Client: How does a nanobody grip a site where greasy leucine, methionine and proline side chains lie among acids and arginines, many of them on loops? The target is a nuclear transport factor 2 family protein from Microbacterium.

Target sequence: MQMGSLFADAYLAEIINERDAARRRAAIHRLIHPDIRHMSFDRLVHGREAFELRVNELVAPMTPRMRVSLRGEPEAVDNTVFFRWQMSEDDPVPLAKGGAFVVLDEGMATWFYATATLTSPVDPSLPRADRGG

Starting nanobody: QVQLVESGGGLVQAGGSLRLSCAASGFTFSRYEMAWYRQAPGKEREWVAAIYHDGSTTRYADSVKGRFTISRDNAKNTVYLQMNSLKPEDTAVYYCNVKIYDRSGILYSYWGQGTQVTVSA

This is the structural model for those sequences.
């Protein structure tokens, strides 16, 4: 049984795609090490609390029909795993694609590096003071 | 400030046609894919069609393929939805949409106020 593949599946299903805040928090406590360092885009967060807030930011705009799924099989070596993902809705073209490199300790993520390729250009000026109107 | 304004809705008999327009401002329109969604009373908003930033590729929900055509005019910052062979099931409020990421990876979804399309039997 590959610990890395189990982590990738559980992370996407129980943390990213989970809509219930209490169930997501429980999964974070099971899958994410207290000393987690998570790097994505322009953010580095340290610790479970900061990680949970970061995940809440990332998933809050997801509609009920949006889903993040694996692209291909995870690749595990020792206590590390690399996996590719995509975010989709009903449109056959994904909204985003990316990858994650994760270091595990006893099945919990301690270092998590994520990359993404977005289908829309990033606009650093949006959303300014007028966010959400 | 991102703004999307739909127009062109109305009442039409089954088999009829309507053309919707969406005027966009507050962002560089020609860089972004645009989409149409619709929402019938008591139902969730559903995706209808999308068009690449340069107009080169269009995509449609199965329920509207062959009847609806999305297009855009980047010089006018406008996206269109030509709706032909309308059915009562097409009755909904139609929304124009753009999705934009900020530099921290947060997805922002912008919507117009919508335009009502009602198709009578």
């Amino acid at each position: 049984m590959q610990m890395g593949s189990l982590f990738a599946d559980a992370y996407l299903a129980e943390i990213i795609n989970e809509r219930d805040a209490a169930r997501r928090r429980a999964a974070i406590h099971r899958l994410i090490h207290p000393d987690i360092r998570h790097m994505s885009f322009d953010r580095l967060v340290h610790g479970r609390e900061a990680f949970e807030l970061r995940v809440n930011e990332l998933v809050a705009p997801m509609t009920p029909r949006m889903r993040v799924s694996l692209r291909g099989e995870p690749e595990a070596v020792d206590n590390t795993v690399f996996f590719r993902w995509q975010m989709s809705e009903d449109d056959p073209v994904p909204l985003a694609k990316g990858g994650a490199f994760v270091v595990l300790d006893e099945g919990m993520a301690t270092w998590f590096y994520a990359t993404a390729t977005l289908t829309s250009p990033v606009d650093p000026s949006l959303p300014r003071a007028d966010r959400g109107g | 400030q991102v703004q999307l304004v739909e127009s062109g809705g109305g009442l039409v008999q089954a088999g009829g046609s309507l053309r919707l327009s969406c005027a966009a401002s507050g962002f560089t329109f020609s860089r972004y894919e645009m989409a149409w969604y619709r929402q019938a009373p008591g139902k969730e908003r559903e995706w209808v069609a999308a068009i690449y930033h340069d107009g080169s590729t269009t995509r449609y929900a199965d329920s509207v393929k062959g009847r609806f055509t999305i297009s855009r005019d980047n010089a006018k910052n406008t996206v269109y939805l030509q709706m032909n062979s309308l059915k009562p099931e097409d009755t909904a409020v139609y929304y124009c949409n753009v999705k934009i990421y900020d530099r921290s990876g947060i997805l922002y979804s912008y919507w117009g106020q919508g335009t009502q399309v009602t198709v009578s039997a």

Consultant: It has to cover nonpolar surface while leaving charged groups either a partner or access to water. Every structure here, and every gain, loss or tie, is a computational estimate rather than a measurement. Numbering is sequential along each chain, not by an antibody scheme.

Client: What does Gly105Thr do in the binder's CDR3?

Consultant: Predicted binding is far weaker. Glycine only grazes the target's Phe41 and Leu58, and the mutant cannot be placed reliably. The loop may need glycine's small size or backbone freedom.

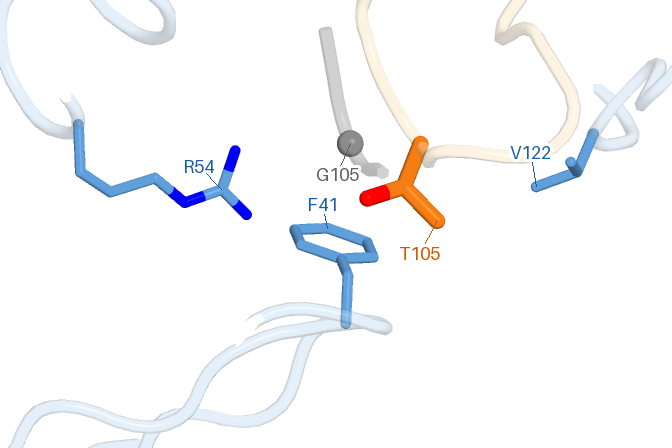
Gly105Thr is overlaid on the earlier pose, with the old residue gray, the new one orange and target Phe41, Arg54 and Val122 blue. Dashes in these pictures mark polar contacts in a single prediction; the description keeps to bonds found in a majority of the models.

Client: And Leu107Val, in the same loop?

Consultant: It is a much poorer predicted binder. Leucine rests against target Pro61 and Met66, whereas valine yields no dependable pose. Its shorter side chain may fail to reach that nonpolar patch.

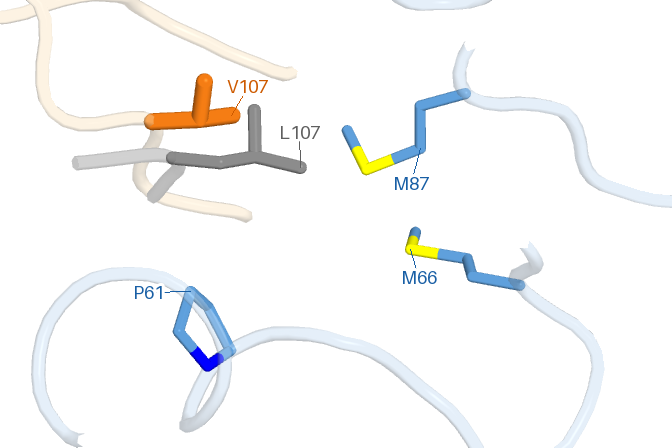
Leu107Val is overlaid on the earlier pose beside target Pro61, Met66 and Met87.

Client: What about Tyr110Phe, at the end of CDR3?

Consultant: It is superior by the score and becomes the current lead. Either ring only brushes target Leu126, so the contacts don't explain why removing the hydroxyl helps.

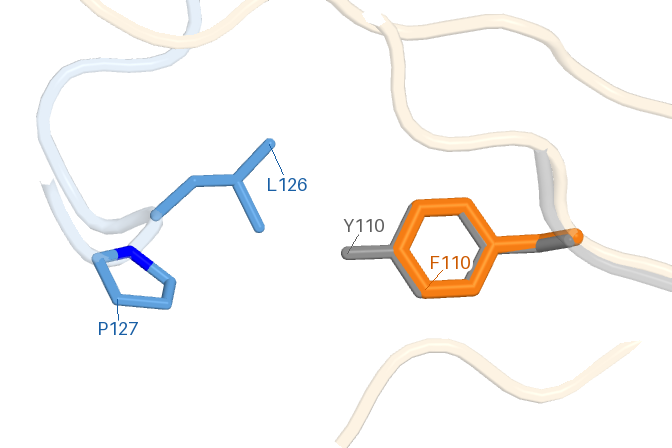
Tyr110Phe is shown with target Leu126 and Pro127.

Client: How does Arg103Gly in CDR3 fare?

Consultant: Predicted binding is much weaker. Both residues skim target Phe41, Asp42, Val122 and Pro124, and glycine also skims Asp123. However, binder Tyr32 loses its hydrogen bond to the backbone of target Pro121, so a looser CDR3 may unsettle its neighbors.

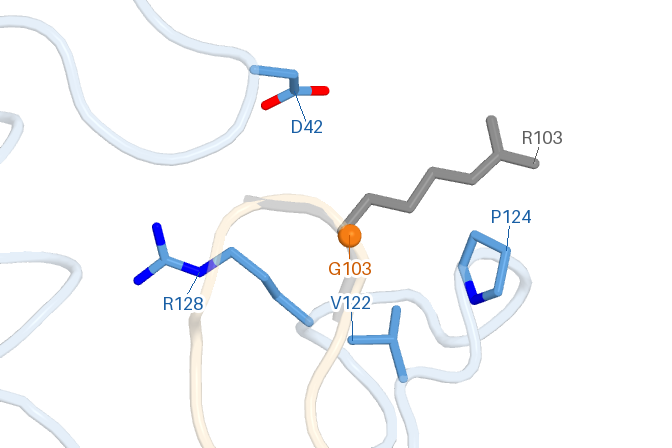
Arg103Gly appears with target Asp42, Val122, Pro124 and Arg128.

Client: And Ser104Glu, next door?

Consultant: That mutant is inferior by the score. Serine lies against target Arg43 and hydrogen-bonds through its backbone to Arg54. Glutamate keeps that bond and forms salt bridges with target Arg43, Arg128 and Arg131, but approaches Glu57. Repulsion and the cost of shedding water may outweigh the bridges.

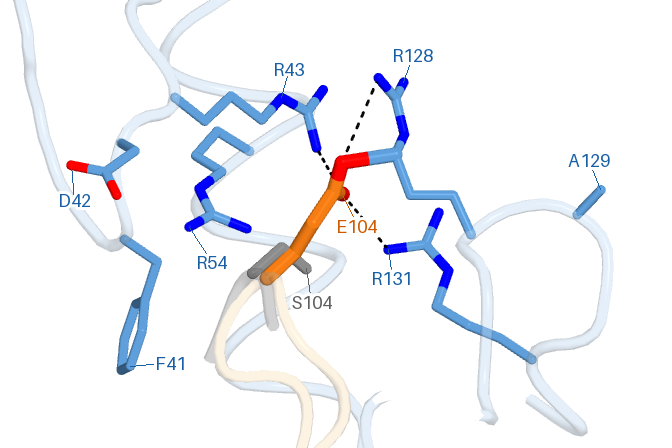
Ser104Glu sits among target residues including Arg43, Arg54, Arg128 and Arg131.

Client: What about Ser104Ile?

Consultant: Predicted binding is about the same, and serine stays. Isoleucine preserves the contacts with target Arg43 and Arg54, while binder Arg59 gains contact with target Pro92. The position seems to tolerate uncharged bulk.

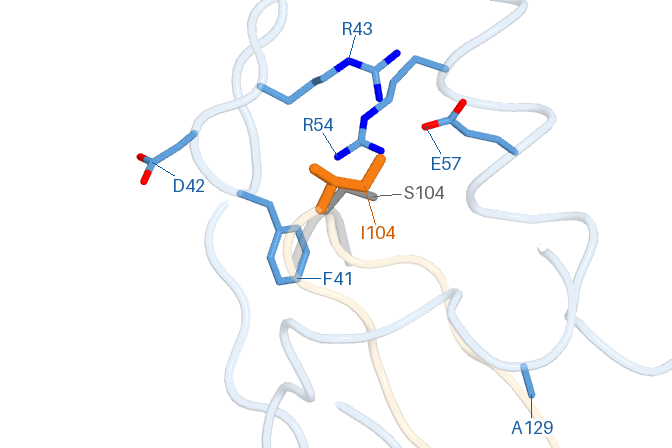
Ser104Ile is drawn with target Asp42, Arg43, Arg54 and Glu57.

Client: What happens with Tyr101Asn in CDR3?

Consultant: It is far inferior by the score. Tyrosine leans on target Leu118, hydrogen-bonds to the backbone of Leu95, and pairs backbone to backbone with Asp123. Asparagine gives no trustworthy pose, perhaps because a small amide cannot replace the ring.

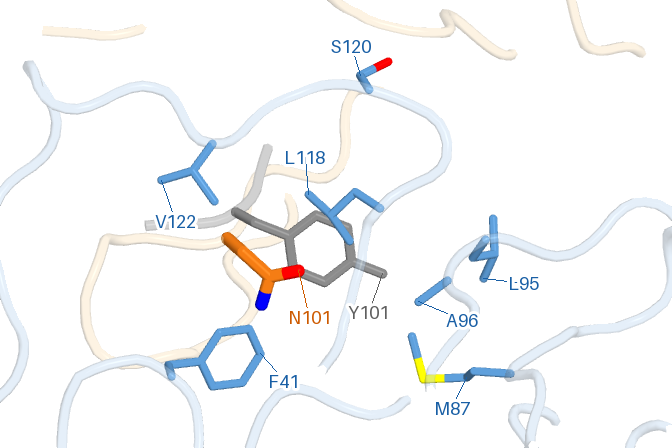
Tyr101Asn is shown near target Met87, Leu95 and Leu118.

Client: And Tyr101Thr?

Consultant: This too is a much poorer predicted binder, with no reliable placement. Threonine has a hydroxyl, but probably lacks the reach and surface to cover target Leu118.

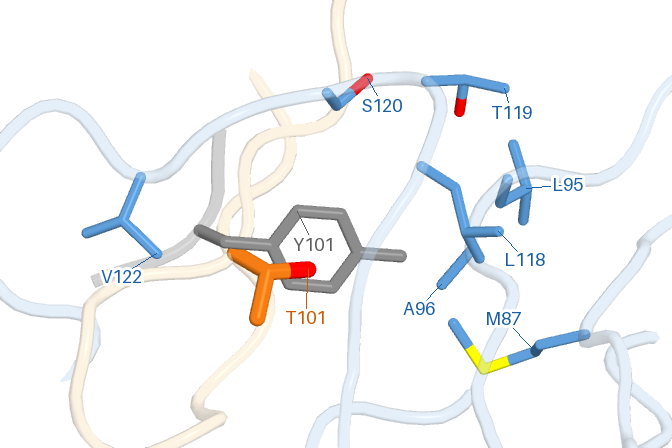
Tyr101Thr appears with target Leu95, Ala96 and Leu118.

Client: How does Leu107Val behave with Phe110 now in the binder?

Consultant: Predicted binding is again far weaker. Leucine lies against target Pro61 in the current lead, and valine again leaves the pose uncertain, suggesting that leucine's length or shape matters in both backgrounds.

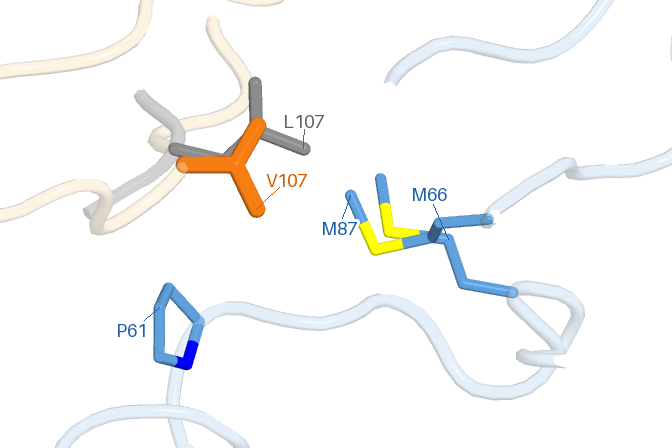
Leu107Val is drawn beside target Pro61, Met66 and Met87.

Client: What does the charge reversal Glu33Arg do in CDR1?

Consultant: It makes a poorer predicted binder. Glutamate sits near the like-charged target Asp91; arginine bridges to it and touches Val93, as binder Tyr52 now does too. But binder Arg59 loses its own bridge to Asp91, and binder Lys99 loses its contact with target Leu95 and its backbone hydrogen bond to Ser120. The new pairing apparently displaces more than it adds.

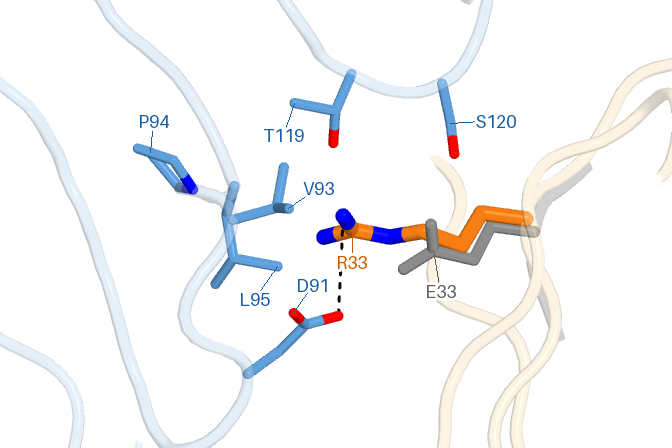
Glu33Arg is shown with target Asp91, Val93, Leu95 and Ser120.

Client: And its neighbor, Tyr32Val?

Consultant: By the score, it is far inferior. Tyrosine covers target Ser120 and Pro121 and hydrogen-bonds to the proline's backbone, while valine makes no lasting contact. Binder Arg31 also leaves Pro121, and binder Tyr108 trades target Leu126 for Ala129. The tyrosine probably anchors CDR1 on this target loop.

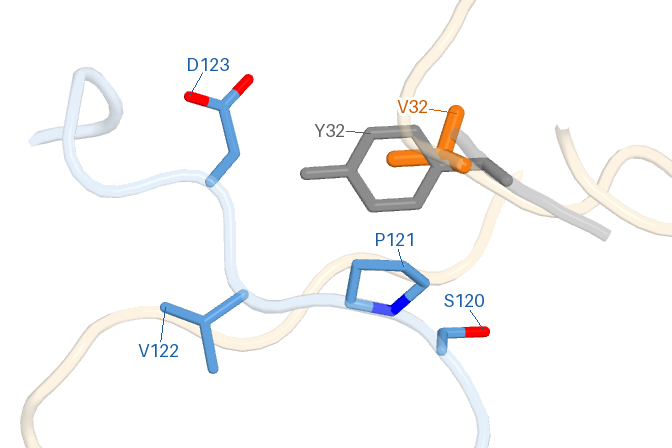
Tyr32Val appears beside target Ser120, Pro121, Val122 and Asp123.

Client: Back in CDR3, what about Arg103Ser?

Consultant: Predicted binding is much weaker. Serine still brushes target Phe41, Asp42 and Val122, losing only a light touch on Pro124, which hardly explains the drop. Since serine and glycine both fare badly, arginine's length or its charge near Asp42 may matter, beyond any effect on flexibility.

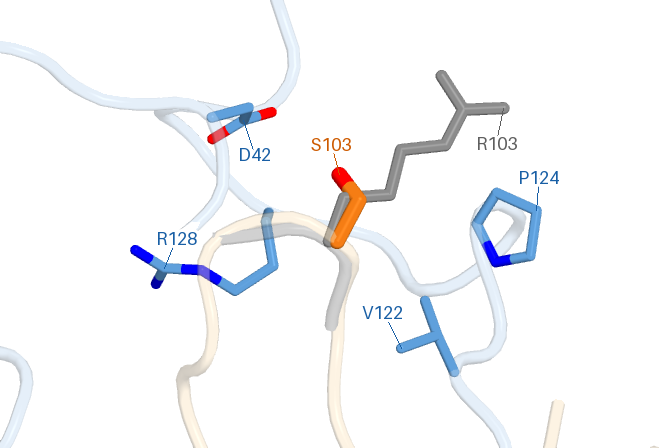
Arg103Ser is drawn with target Asp42, Val122, Pro124 and Arg128.

Client: How does Tyr52Asn in CDR2 compare?

Consultant: It is a better predicted binder, so the substitution joins Tyr110Phe in the current lead. Neither residue holds a steady contact with the target. Binder Arg59 gains contact with target Pro92, but that also happens in the neutral Ser104Ile mutant, so the cause is unclear.

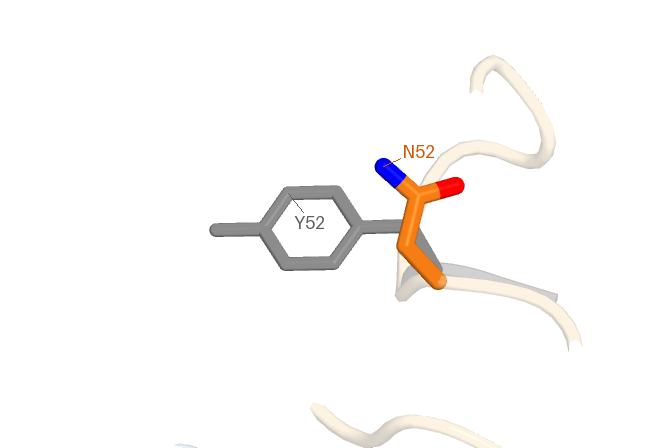
Tyr52Asn is shown with no target residue close enough to draw.

Client: And Ile106Leu in CDR3?

Consultant: That mutant is far inferior by the score. Isoleucine rests on Glu57 in a target helix, and leucine reaches Leu58 as well. Binder Tyr101 gains contact with target Ser120, but binder Arg103 now lies near target Arg128. The altered branching may shift the loop and bring those positive charges together.

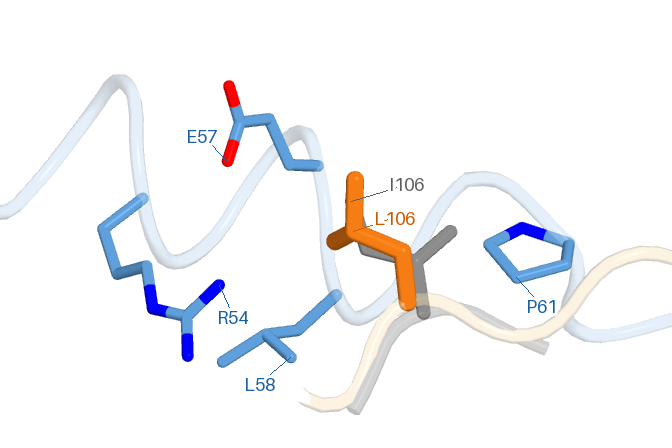
Ile106Leu appears with target Arg54, Glu57, Leu58 and Pro61.

Client: What does Tyr101Phe do?

Consultant: Predicted binding is stronger, and the current lead takes on this substitution. Phenylalanine gives up the hydrogen bond to target Leu95 but keeps the Leu118 contact and the backbone pairing with Asp123. Binder Glu33 gains a backbone hydrogen bond to target Ser120, and binder Ser104 hydrogen-bonds to target Asp42. Alongside the asparagine and threonine mutants, this suggests the ring is what counts.

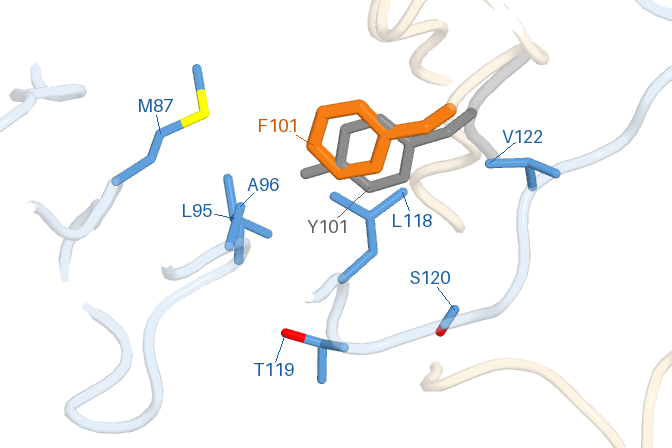
Tyr101Phe is shown among target Met87, Leu95, Leu118 and Ser120.

Client: And Arg59Lys in CDR2?

Consultant: It is a much poorer predicted binder. Arginine forms a salt bridge with target Asp91 and lies along Pro92 and Val93; lysine retains only Pro92. Binder Glu33 lets go of target Thr119 and Ser120, and binder Trp47 of Pro92. New contacts from binder Tyr32 to target Asp123 and binder Ile106 to target Leu58 apparently don't compensate. Arginine's longer reach and flat guanidinium group probably matter beyond charge alone.

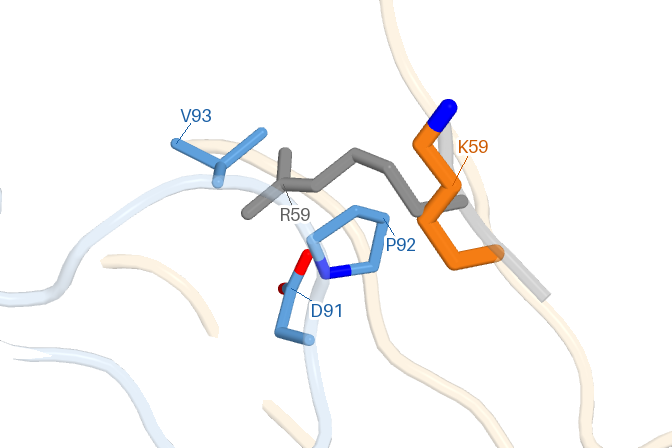
Arg59Lys is drawn beside target Asp91, Pro92 and Val93.

Client: Which design is best overall?

Consultant: Tyr52Asn/Tyr101Phe/Tyr110Phe is a far better predicted binder than the start, and its interface is confidently modelled.

Final sequence: QVQLVESGGGLVQAGGSLRLSCAASGFTFSRYEMAWYRQAPGKEREWVAAINHDGSTTRYADSVKGRFTISRDNAKNTVYLQMNSLKPEDTAVYYCNVKIFDRSGILYSFWGQGTQVTVSA

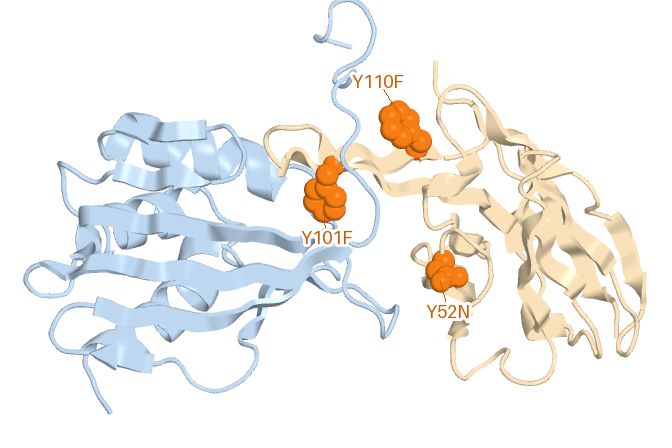
The whole final complex shows the target in pale blue and the binder in pale orange, with the changed side chains as orange spheres.

Client: So what does this target want from a binder?

Consultant: The predictions favor a closely fitted CDR3: an aromatic ring at 101 against target Leu118, glycine at 105, isoleucine at 106 against target Glu57, and leucine at 107 over target Pro61 and Met66. They also favor arginine at binder 103, despite its modest contacts, and an uncharged residue at 104.

Outside that loop, they favor binder Tyr32 on target Ser120 and Pro121, and binder Arg59 paired with target Asp91. Binder Tyr37 and Lys99 engage target Glu89, and binder Trp47 covers target Asp90 through Pro92, though no mutant tests them. Asparagine at binder 52 and phenylalanine at 110 are preferred for unclear reasons.

The predictions argue against shrinking the anchoring side chains, adding salt bridges without regard to neighboring charges, and assuming that leucine can replace isoleucine, or lysine arginine, merely because their chemistry is similar.